# Minibinder substitutions against a DUF6985 domain-containing protein

The target is a DUF6985 domain-containing protein from unclassified Agarivorans.

Target sequence: MNVNDELFGCLEYDDSWIGAVSLPFFSEVREAELVIECYEGEEITELQKRSFRHLLLDPTALMSEVNDKIFAHYKESYQEYRTKFGIDARDELAPEINSTDEMISIIDLKTVFLPQAPESNMYLGIIYTCSWEPELGLGVKVVNGSIQVGTQDLVL

Starting binder sequence: SEERAERLRFIAEKFPRSILPRQLLELVRNLGNPTPGERVEIRRGIRKIKDFIRFKPEVPPDVREEVEKLAQ

In silico complex, binder last:
Amino acid sequence: MNVNDELFGCLEYDDSWIGAVSLPFFSEVREAELVIECYEGEEITELQKRSFRHLLLDPTALMSEVNDKIFAHYKESYQEYRTKFGIDARDELAPEINSTDEMISIIDLKTVFLPQAPESNMYLGIIYTCSWEPELGLGVKVVNGSIQVGTQDLVL
Amino acid sequence: SEERAERLRFIAEKFPRSILPRQLLELVRNLGNPTPGERVEIRRGIRKIKDFIRFKPEVPPDVREEVEKLAQ
């Protein structure tokens, strides 16, 4: 089932509403999948709409702050991953990174996620793949302006 | 049901570091006849697992099939 929504653009229903959104990704612009959680027969909520509008208000500023939080998160944990991977793989999967901008080499933007019944008024999930956590990925949770970084489990 | 728990165990073994299938497995294993509230929690847990799989770049076909059966 396909619709063209005035806010979200083209959406296809496949167990959720699936669309696309173009976002800053460091010095580039990347297209992410948009996943709007919605049970069949239910409506996209005003909270989901508000969260998406917040993202669109100043996506460069938001994504820049997200990148800084991702870098801080990586620097807190990467040595444990290096130990886990060992000398043969650590420089490929958990390299030394010395600035936020270098994170582009080890993460990839995949999905913007809008949960249907979030625990707070403003909830935006951003999903990445990353080299150091292939099973669990990288997840960013933006709640009322507060940014948390973890795995995909954090966002769900 | 016992069938649902077996599917969840299979999924948990494929993603041993994810908390999502283990949390739902524990909920389902401890319930004989779930209350309406517990059924809601089970449905939500299944939904989270489906989203988790959607966010993966690649998922083995047998894992994807088991997740789809879980939702039925």

All structures and binding changes described here are computational predictions, not experimental observations.

## Arg54Leu and Phe55Ile

With Arg54Leu and Phe55Ile, the binder is predicted to bind far worse than its parent, the starting design. Both positions lie in helix 3. Arg54 forms salt bridges with target Asp14 and Glu33, while Phe55 rests against a largely nonpolar patch that includes target Phe113, Ile127 and Leu156. Losing the charge and the ring could both matter, but the variant cannot be placed reliably on the target.

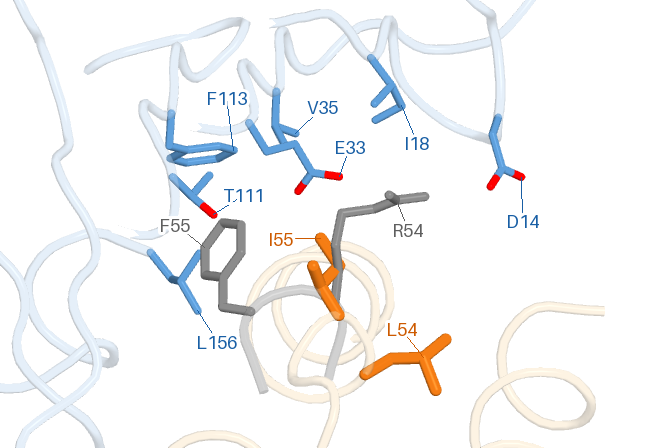
Arg54Leu and Phe55Ile, overlaid on the parent's pose near target Asp14, Glu33 and Phe113, with old side chains gray, new ones orange and target residues blue. Throughout, dashed lines are the polar contacts of just the one model drawn; some don't hold up in repeat predictions, and the text doesn't count them.

## Pro16Tyr, Leu20Lys and Arg47Leu

Pro16Tyr, Leu20Lys and Arg47Leu are expected to reduce affinity sharply. In the parent, loop residue Pro16 only grazes the target, Leu20 in helix 2 lies against target Asp153 and Leu156, and Arg47 in helix 3 hydrogen-bonds to target Ser16 and the Asp15 backbone. Leucine cannot supply those bonds, although the variant's pose is too uncertain to locate the damage.

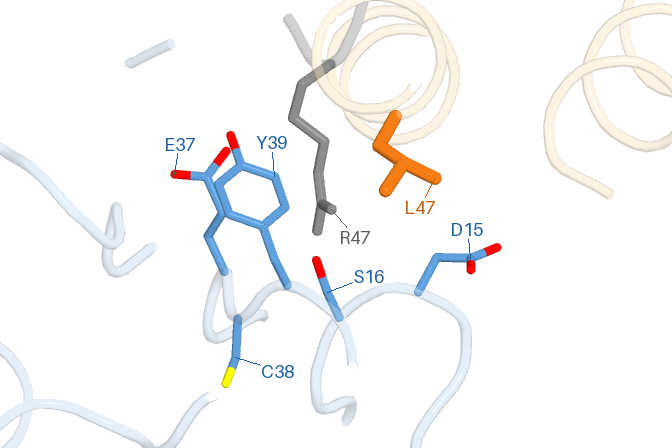
Arg47Leu near target Asp15, Ser16, Glu37 and Tyr39.

## Ile19Tyr, Asp51Gly and Phe52Tyr

The design carrying Ile19Tyr, Asp51Gly and Phe52Tyr is expected to be a weaker binder. Gly51, in helix 3, removes a negative charge near target Glu37 but gives up most packing on Phe113 and Leu156. Tyr52 trades contact with target Leu136 for a hydrogen bond to the Glu135 backbone, and Tyr19, in helix 2, adds one to target Asp153. These gains may not repay the lost packing and the loss of Arg47's hydrogen bonds.

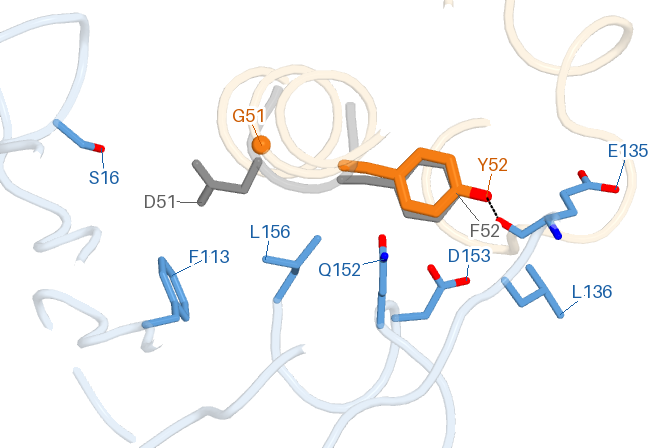
Asp51Gly and Phe52Tyr near target Phe113, Glu135, Leu136 and Leu156.

## Ala5Glu and Asp51Tyr

Ala5Glu with Asp51Tyr is predicted to improve binding, and this design becomes the parent. Tyrosine removes the like-charge pairing with target Glu37, covers Val35, Glu37, Phe113 and Leu156, and hydrogen-bonds to Ser16. A neutral ring with a polar tip plausibly suits this partly acidic, partly nonpolar surface, even though binder Arg54 lets go of target Asp14. Position 5, in helix 1, has no steady target contact, so Tyr51 is the likelier contributor.

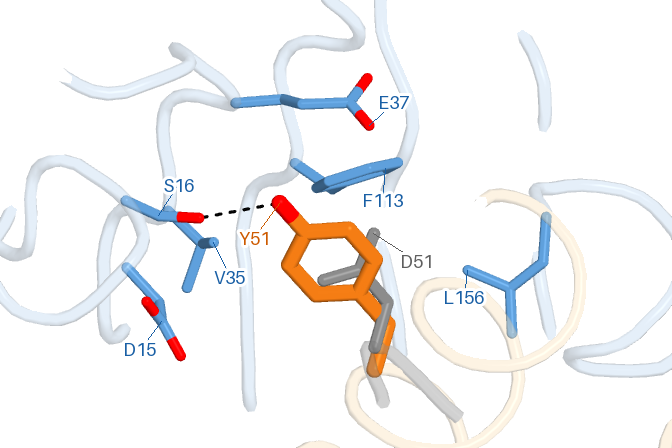
Asp51Tyr near target Ser16, Val35, Glu37 and Phe113.

## Pro16Ser and Lys56His

The binder is predicted to bind worse with Pro16Ser and Lys56His. Lys56, in the loop after helix 3, hydrogen-bonds to the target's Glu135 backbone. Histidine bonds to the Pro134 backbone instead and adds packing, while binder Phe52 replaces Phe55 in a backbone bond to target Gln152. These exchanges do not clearly explain the result, though Ser16 may loosen a loop that proline stiffens.

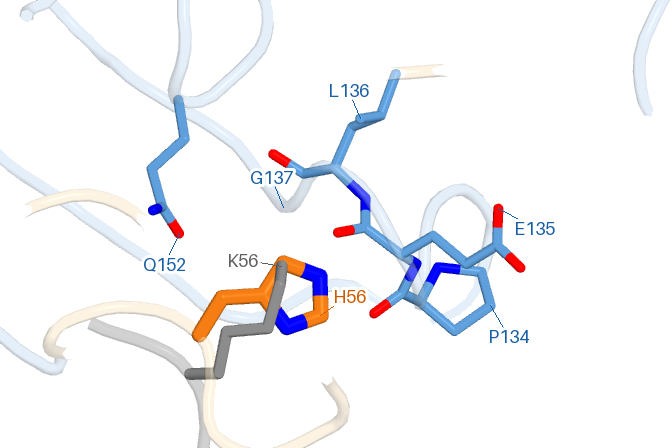
Lys56His near target Pro134, Glu135 and Gln152.

## Arg17Asn, Glu26Ile and Lys56Phe

A large loss of affinity is expected from Arg17Asn, Glu26Ile and Lys56Phe. Loop residue Arg17 forms a salt bridge with target Glu133, which neutral asparagine loses, though it still hydrogen-bonds to Glu135. Phe56 swaps its bond to the Glu135 backbone for packing on target Leu136, Gly137 and Gln152. Position 26, in helix 2, has no steady contact, so the lost polar interactions are the more plausible cause.

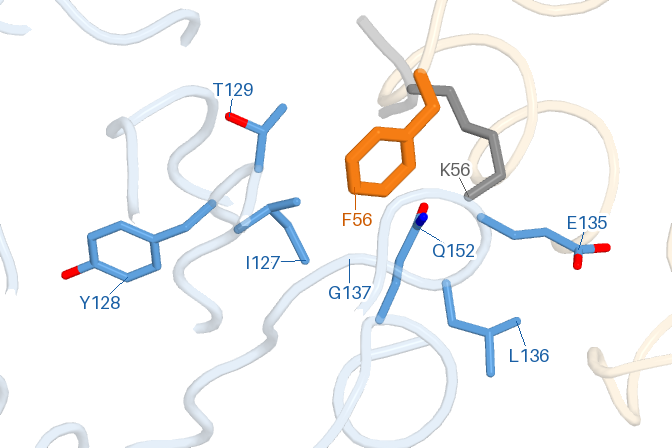
Lys56Phe near target Glu135, Leu136, Gly137 and Gln152.

## Arg17Lys and Leu20Lys

Arg17Lys and Leu20Lys are predicted to impair binding severely. Neither lysine holds a steady contact, so position 17 loses target Glu133, Glu135 and Leu136, and position 20 loses Asp153 and Leu156. Positive charge alone appears insufficient here, even beside acidic residues.

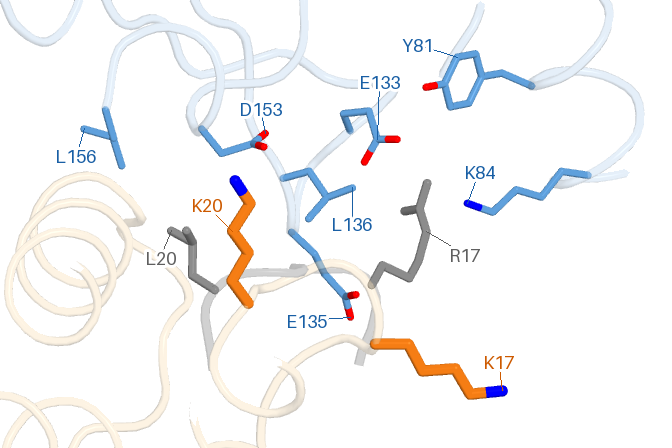
Arg17Lys and Leu20Lys near target Glu133, Glu135, Asp153 and Leu156.

## Ile19Tyr, Arg43Glu and Tyr51Asp

Combining Ile19Tyr, Arg43Glu and Tyr51Asp is expected to reduce affinity. Asp51 again sets a negative charge beside target Glu37 and loses Ser16, Val35 and Phe113. That probably outweighs Tyr19's extra bond to target Asp153 and Arg54's recovered salt bridge with target Asp14. Glu43, in helix 3, gives up only a glancing contact with target Tyr39.

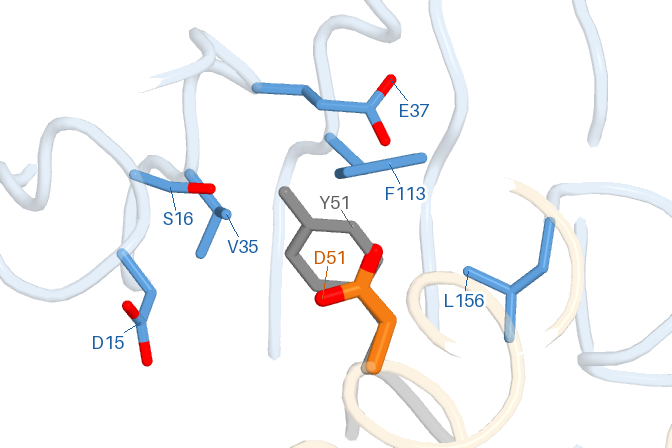
Tyr51Asp near target Ser16, Val35, Glu37 and Phe113.

## Arg43Glu, Lys56Asn and Glu58Asn

With Arg43Glu, Lys56Asn and Glu58Asn, the design is expected to be a stronger binder, and all three carry forward in the new parent. Asn56 keeps the hydrogen bond to the target's Glu135 backbone, Asn58 brushes target Pro134, and binder Phe52 gains packing on target Gln152. Glu43 has no steady contact. Neutral amides may suit this loop's position beside an acidic stretch of the target, but no single substitution can be credited.

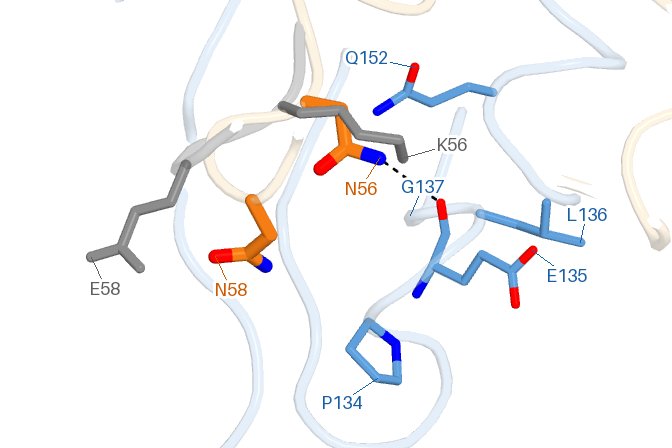
Lys56Asn and Glu58Asn near target Pro134, Glu135 and Gln152.

## Leu20Glu, Arg47Ser and Phe52Tyr

Leu20Glu, Arg47Ser and Phe52Tyr give a design predicted to bind much worse. Glu20 replaces packing with likely repulsion from target Asp153, and neighboring Ile19 loses its hold on that residue. Ser47 appears too short to keep arginine's hydrogen bonds and cannot replace its salt bridge with target Glu37. Tyr52 reaches the target's Glu135 backbone but leaves Leu136 and Gln152.

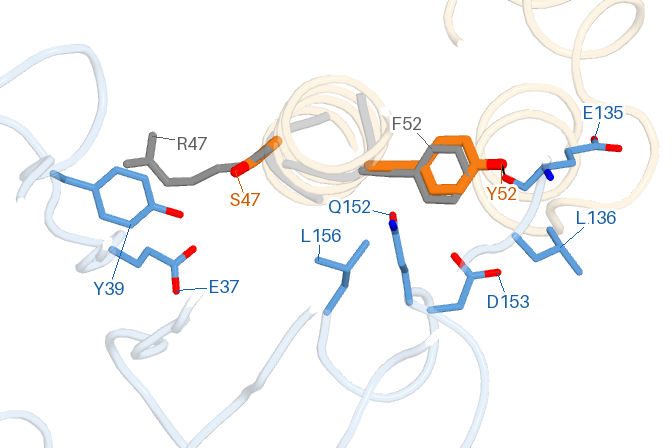
Arg47Ser and Phe52Tyr near target Glu37, Tyr39, Glu135 and Leu136.

## Arg17Thr, Leu20Phe and Lys50Pro

Arg17Thr, Leu20Phe and Lys50Pro are expected to reduce affinity greatly. Thr17 loses the salt bridge with target Glu133, and Pro50 loses the one with target Asp15, while Phe20 keeps leucine's partners. The binder also shifts on the target, with Arg47 leaving Asp15 and Ser16 for Tyr39 and Glu42. Proline lacks a backbone NH and may distort helix 3.

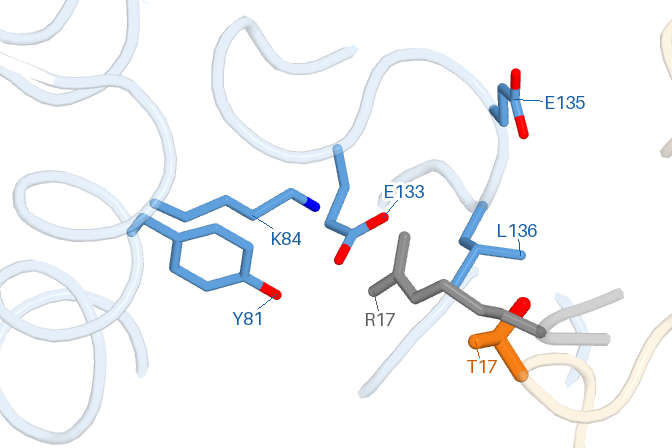
Arg17Thr near target Glu133, Glu135 and Leu136.

## Ile19Gly, Tyr51Arg and Phe52Leu

A much weaker binder is expected from Ile19Gly, Tyr51Arg and Phe52Leu. Arg51 forms a salt bridge with target Glu37, but binder Arg47 loses its own, and position 51 no longer reaches target Ser16 or Val35. Leu52 retains only target Leu156, and Gly19 keeps just its backbone bond to target Asp153. The new charge pair seems poor compensation for the lost packing.

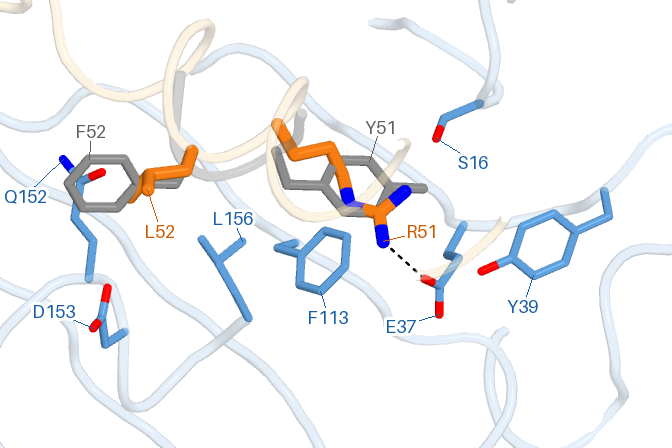
Tyr51Arg and Phe52Leu near target Glu37, Phe113 and Leu156.

## Ile19Phe, Tyr51Ile and Arg54Lys

The set Ile19Phe, Tyr51Ile and Arg54Lys is predicted to impair binding heavily. Ile51 still touches target Phe113 and Leu156 but misses Ser16, Val35 and Glu37, suggesting that hydrophobicity cannot replace tyrosine's reach and hydroxyl. Lys54 keeps the salt bridge with target Glu33 but leaves Ile18. Binder Phe55 also loses target Phe113 and Leu156, while Phe19 preserves isoleucine's contacts.

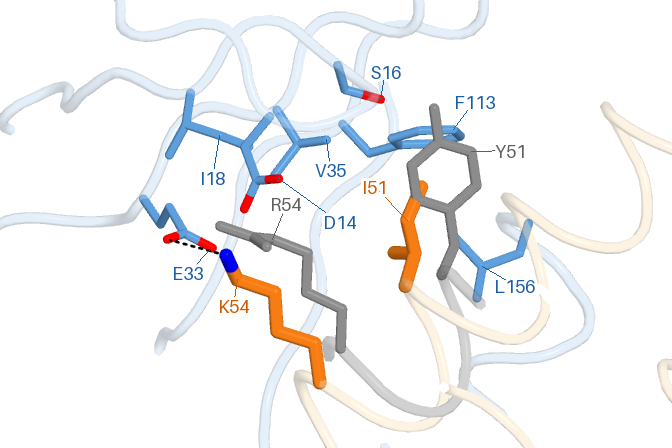
Tyr51Ile and Arg54Lys near target Ser16, Ile18, Glu33 and Val35.

## Pro16His and Arg17Ile

With Pro16His and Arg17Ile, the binder is predicted to bind far worse. Neither new residue holds the target, so Arg17's contacts with target Glu133 and Leu136 disappear. Binder Phe15 loses target Glu135, and Ser18 and Ile19 lose their hydrogen bonds to target Asp153, suggesting that the whole loop disengages.

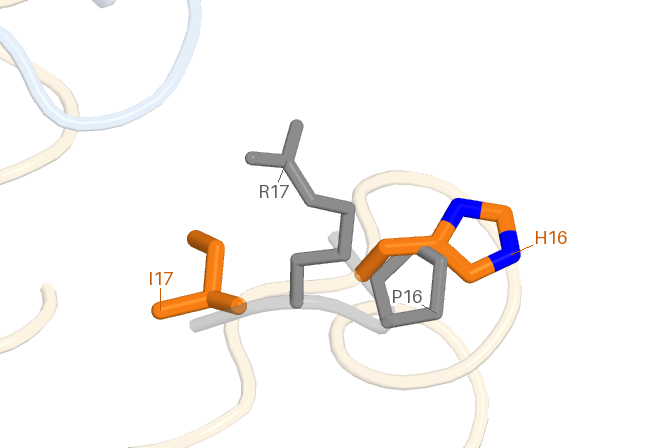
Pro16His and Arg17Ile, with the old binder overlaid on the new pose and no target residue close enough to draw.

## Arg54Gln, Phe55Tyr and Pro57Glu

Arg54Gln, Phe55Tyr and Pro57Glu are expected to reduce affinity substantially. Gln54 loses target Glu33 and Ile18. Tyr55 hydrogen-bonds to Glu33 but abandons the patch formed by target Val35, Thr111, Phe113, Ile127 and Leu156, perhaps because its hydroxyl is costly to bury there. In the following loop, Glu57 loses proline's packing on target Thr129.

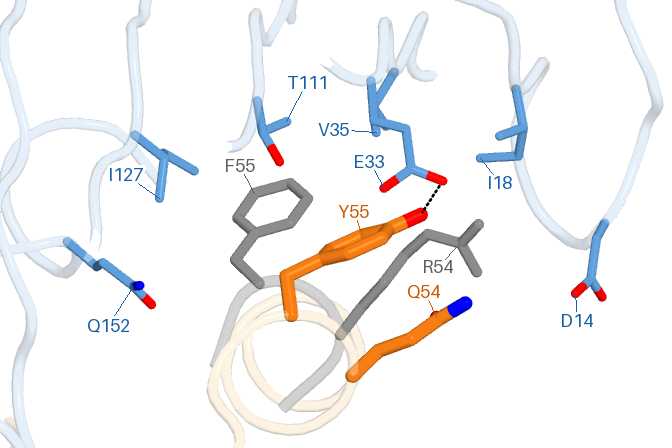
Arg54Gln and Phe55Tyr near target Glu33, Val35 and Ile127.

## Glu6Arg, Ile53Val and Val67Ala

Glu6Arg, Ile53Val and Val67Ala are expected to enhance affinity, making this design the parent. The positions lie in helices 1, 3 and 4, respectively, and none steadily touches the target before or after. The contacts do not explain the gain, which might arise from the binder's internal packing or overall charge.

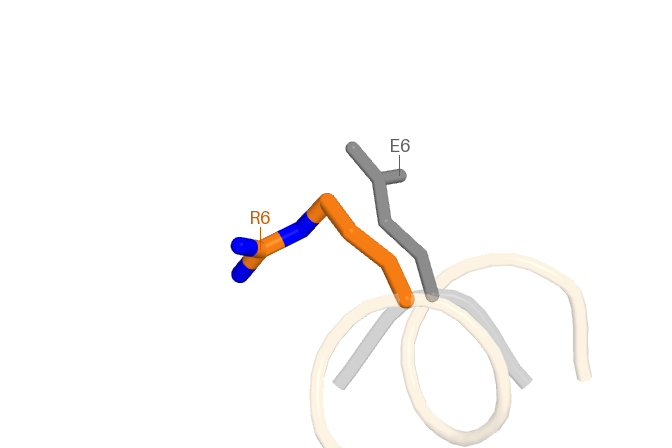
Glu6Arg, with no target residue close enough to draw.

## Arg54Gln and Phe55Tyr

The design with Arg54Gln and Phe55Tyr is expected to be a far weaker binder, even with Pro57 intact. Gln54 loses the salt bridges with target Asp14 and Glu33. Tyr55 keeps target Thr111 and Ile127 but loses Val35, Phe113 and Leu156. The pair is thus enough for a large predicted loss, though their separate shares are unknown.

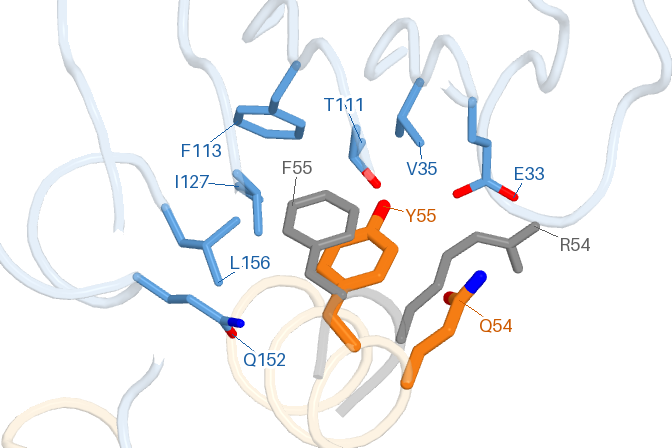
Arg54Gln and Phe55Tyr near target Glu33, Thr111, Phe113 and Ile127.

## Arg17His and Asn58Met

Arg17His with Asn58Met is predicted to impair binding greatly. In this parent, Arg17 forms salt bridges with both target Glu133 and Glu135, and Asn58 hydrogen-bonds to the target's Pro134 backbone. Shorter, mostly neutral histidine and nonpolar methionine offer only packing, probably a poor exchange on this acidic loop.

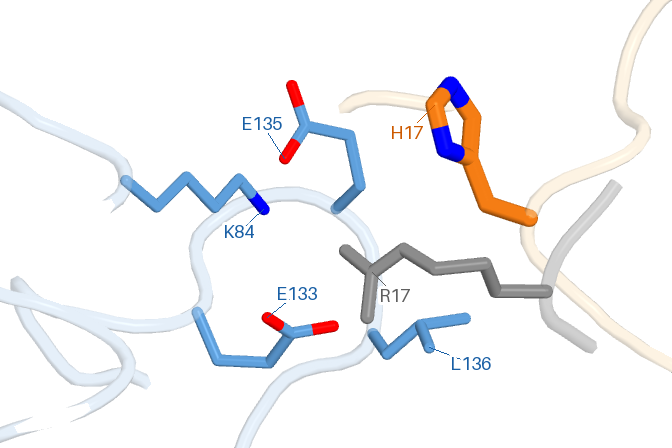
Arg17His near target Glu133, Glu135 and Leu136.

## Arg17Lys, Ser18Leu and Phe52His

Arg17Lys, Ser18Leu and Phe52His yield a design predicted to bind much worse. Lys17 keeps both salt bridges here, so the cause may lie elsewhere. Leu18 loses serine's hydrogen bond to target Asp153, and binder Ile19 and Leu20 also separate from that residue. His52 gains hydrogen bonds to target Glu135, Gln152 and Asp153 but gives up packing on Leu156.

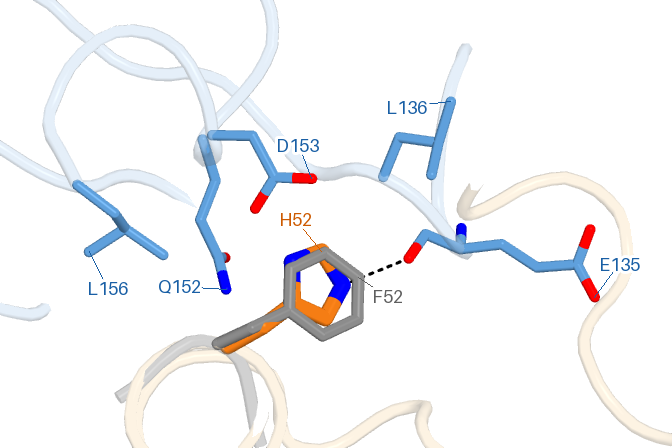
Phe52His near target Glu135, Gln152, Asp153 and Leu156.

## The resulting binder

The best design carries Ala5Glu, Glu6Arg, Arg43Glu, Asp51Tyr, Ile53Val, Lys56Asn, Glu58Asn and Val67Ala. It is predicted to bind far better than the starting design, with a confidently modelled interface.

Final binder sequence: SEERERRLRFIAEKFPRSILPRQLLELVRNLGNPTPGERVEIERGIRKIKYFVRFNPNVPPDVREEAEKLAQ

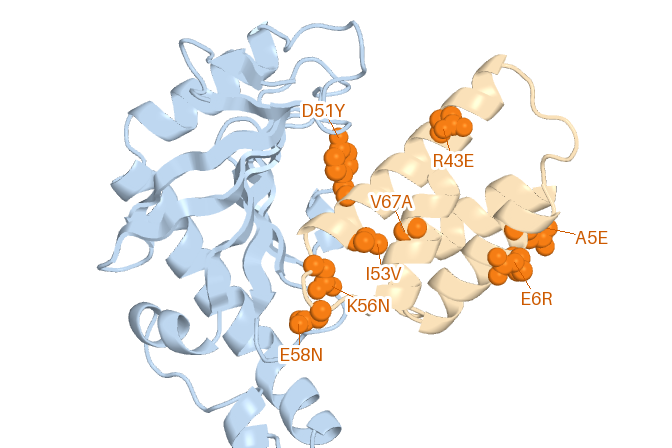
The final complex, with the target pale blue, the binder pale orange and side chains that differ from the start as orange spheres.

## What the predictions favor

The predictions favor an aromatic center on binder helix 3. Tyr51 spans target Ser16, Val35, Glu37 and Phe113, Phe52 covers Leu136 and Leu156, and Phe55 sits on the patch around Phe113 and Ile127.

Around it, they favor long, positive side chains facing the target's acidic residues: Arg17 at Glu133 and Glu135, Arg47 at Glu37, Lys50 at Asp15, and Arg54 at Asp14 and Glu33. Binder Ser18, Ile19 and Leu20 hold target Asp153 through hydrogen bonds and packing, while the small amides of Asn56 and Asn58 meet the target backbone at Glu135 and Pro134.

Choices to avoid include aspartate at binder position 51, charge at 20, proline within helix 3, smaller or more polar replacements for Phe52 and Phe55, and removal of the interface arginines. Because every design changes several residues at once, these preferences are inferences from combinations.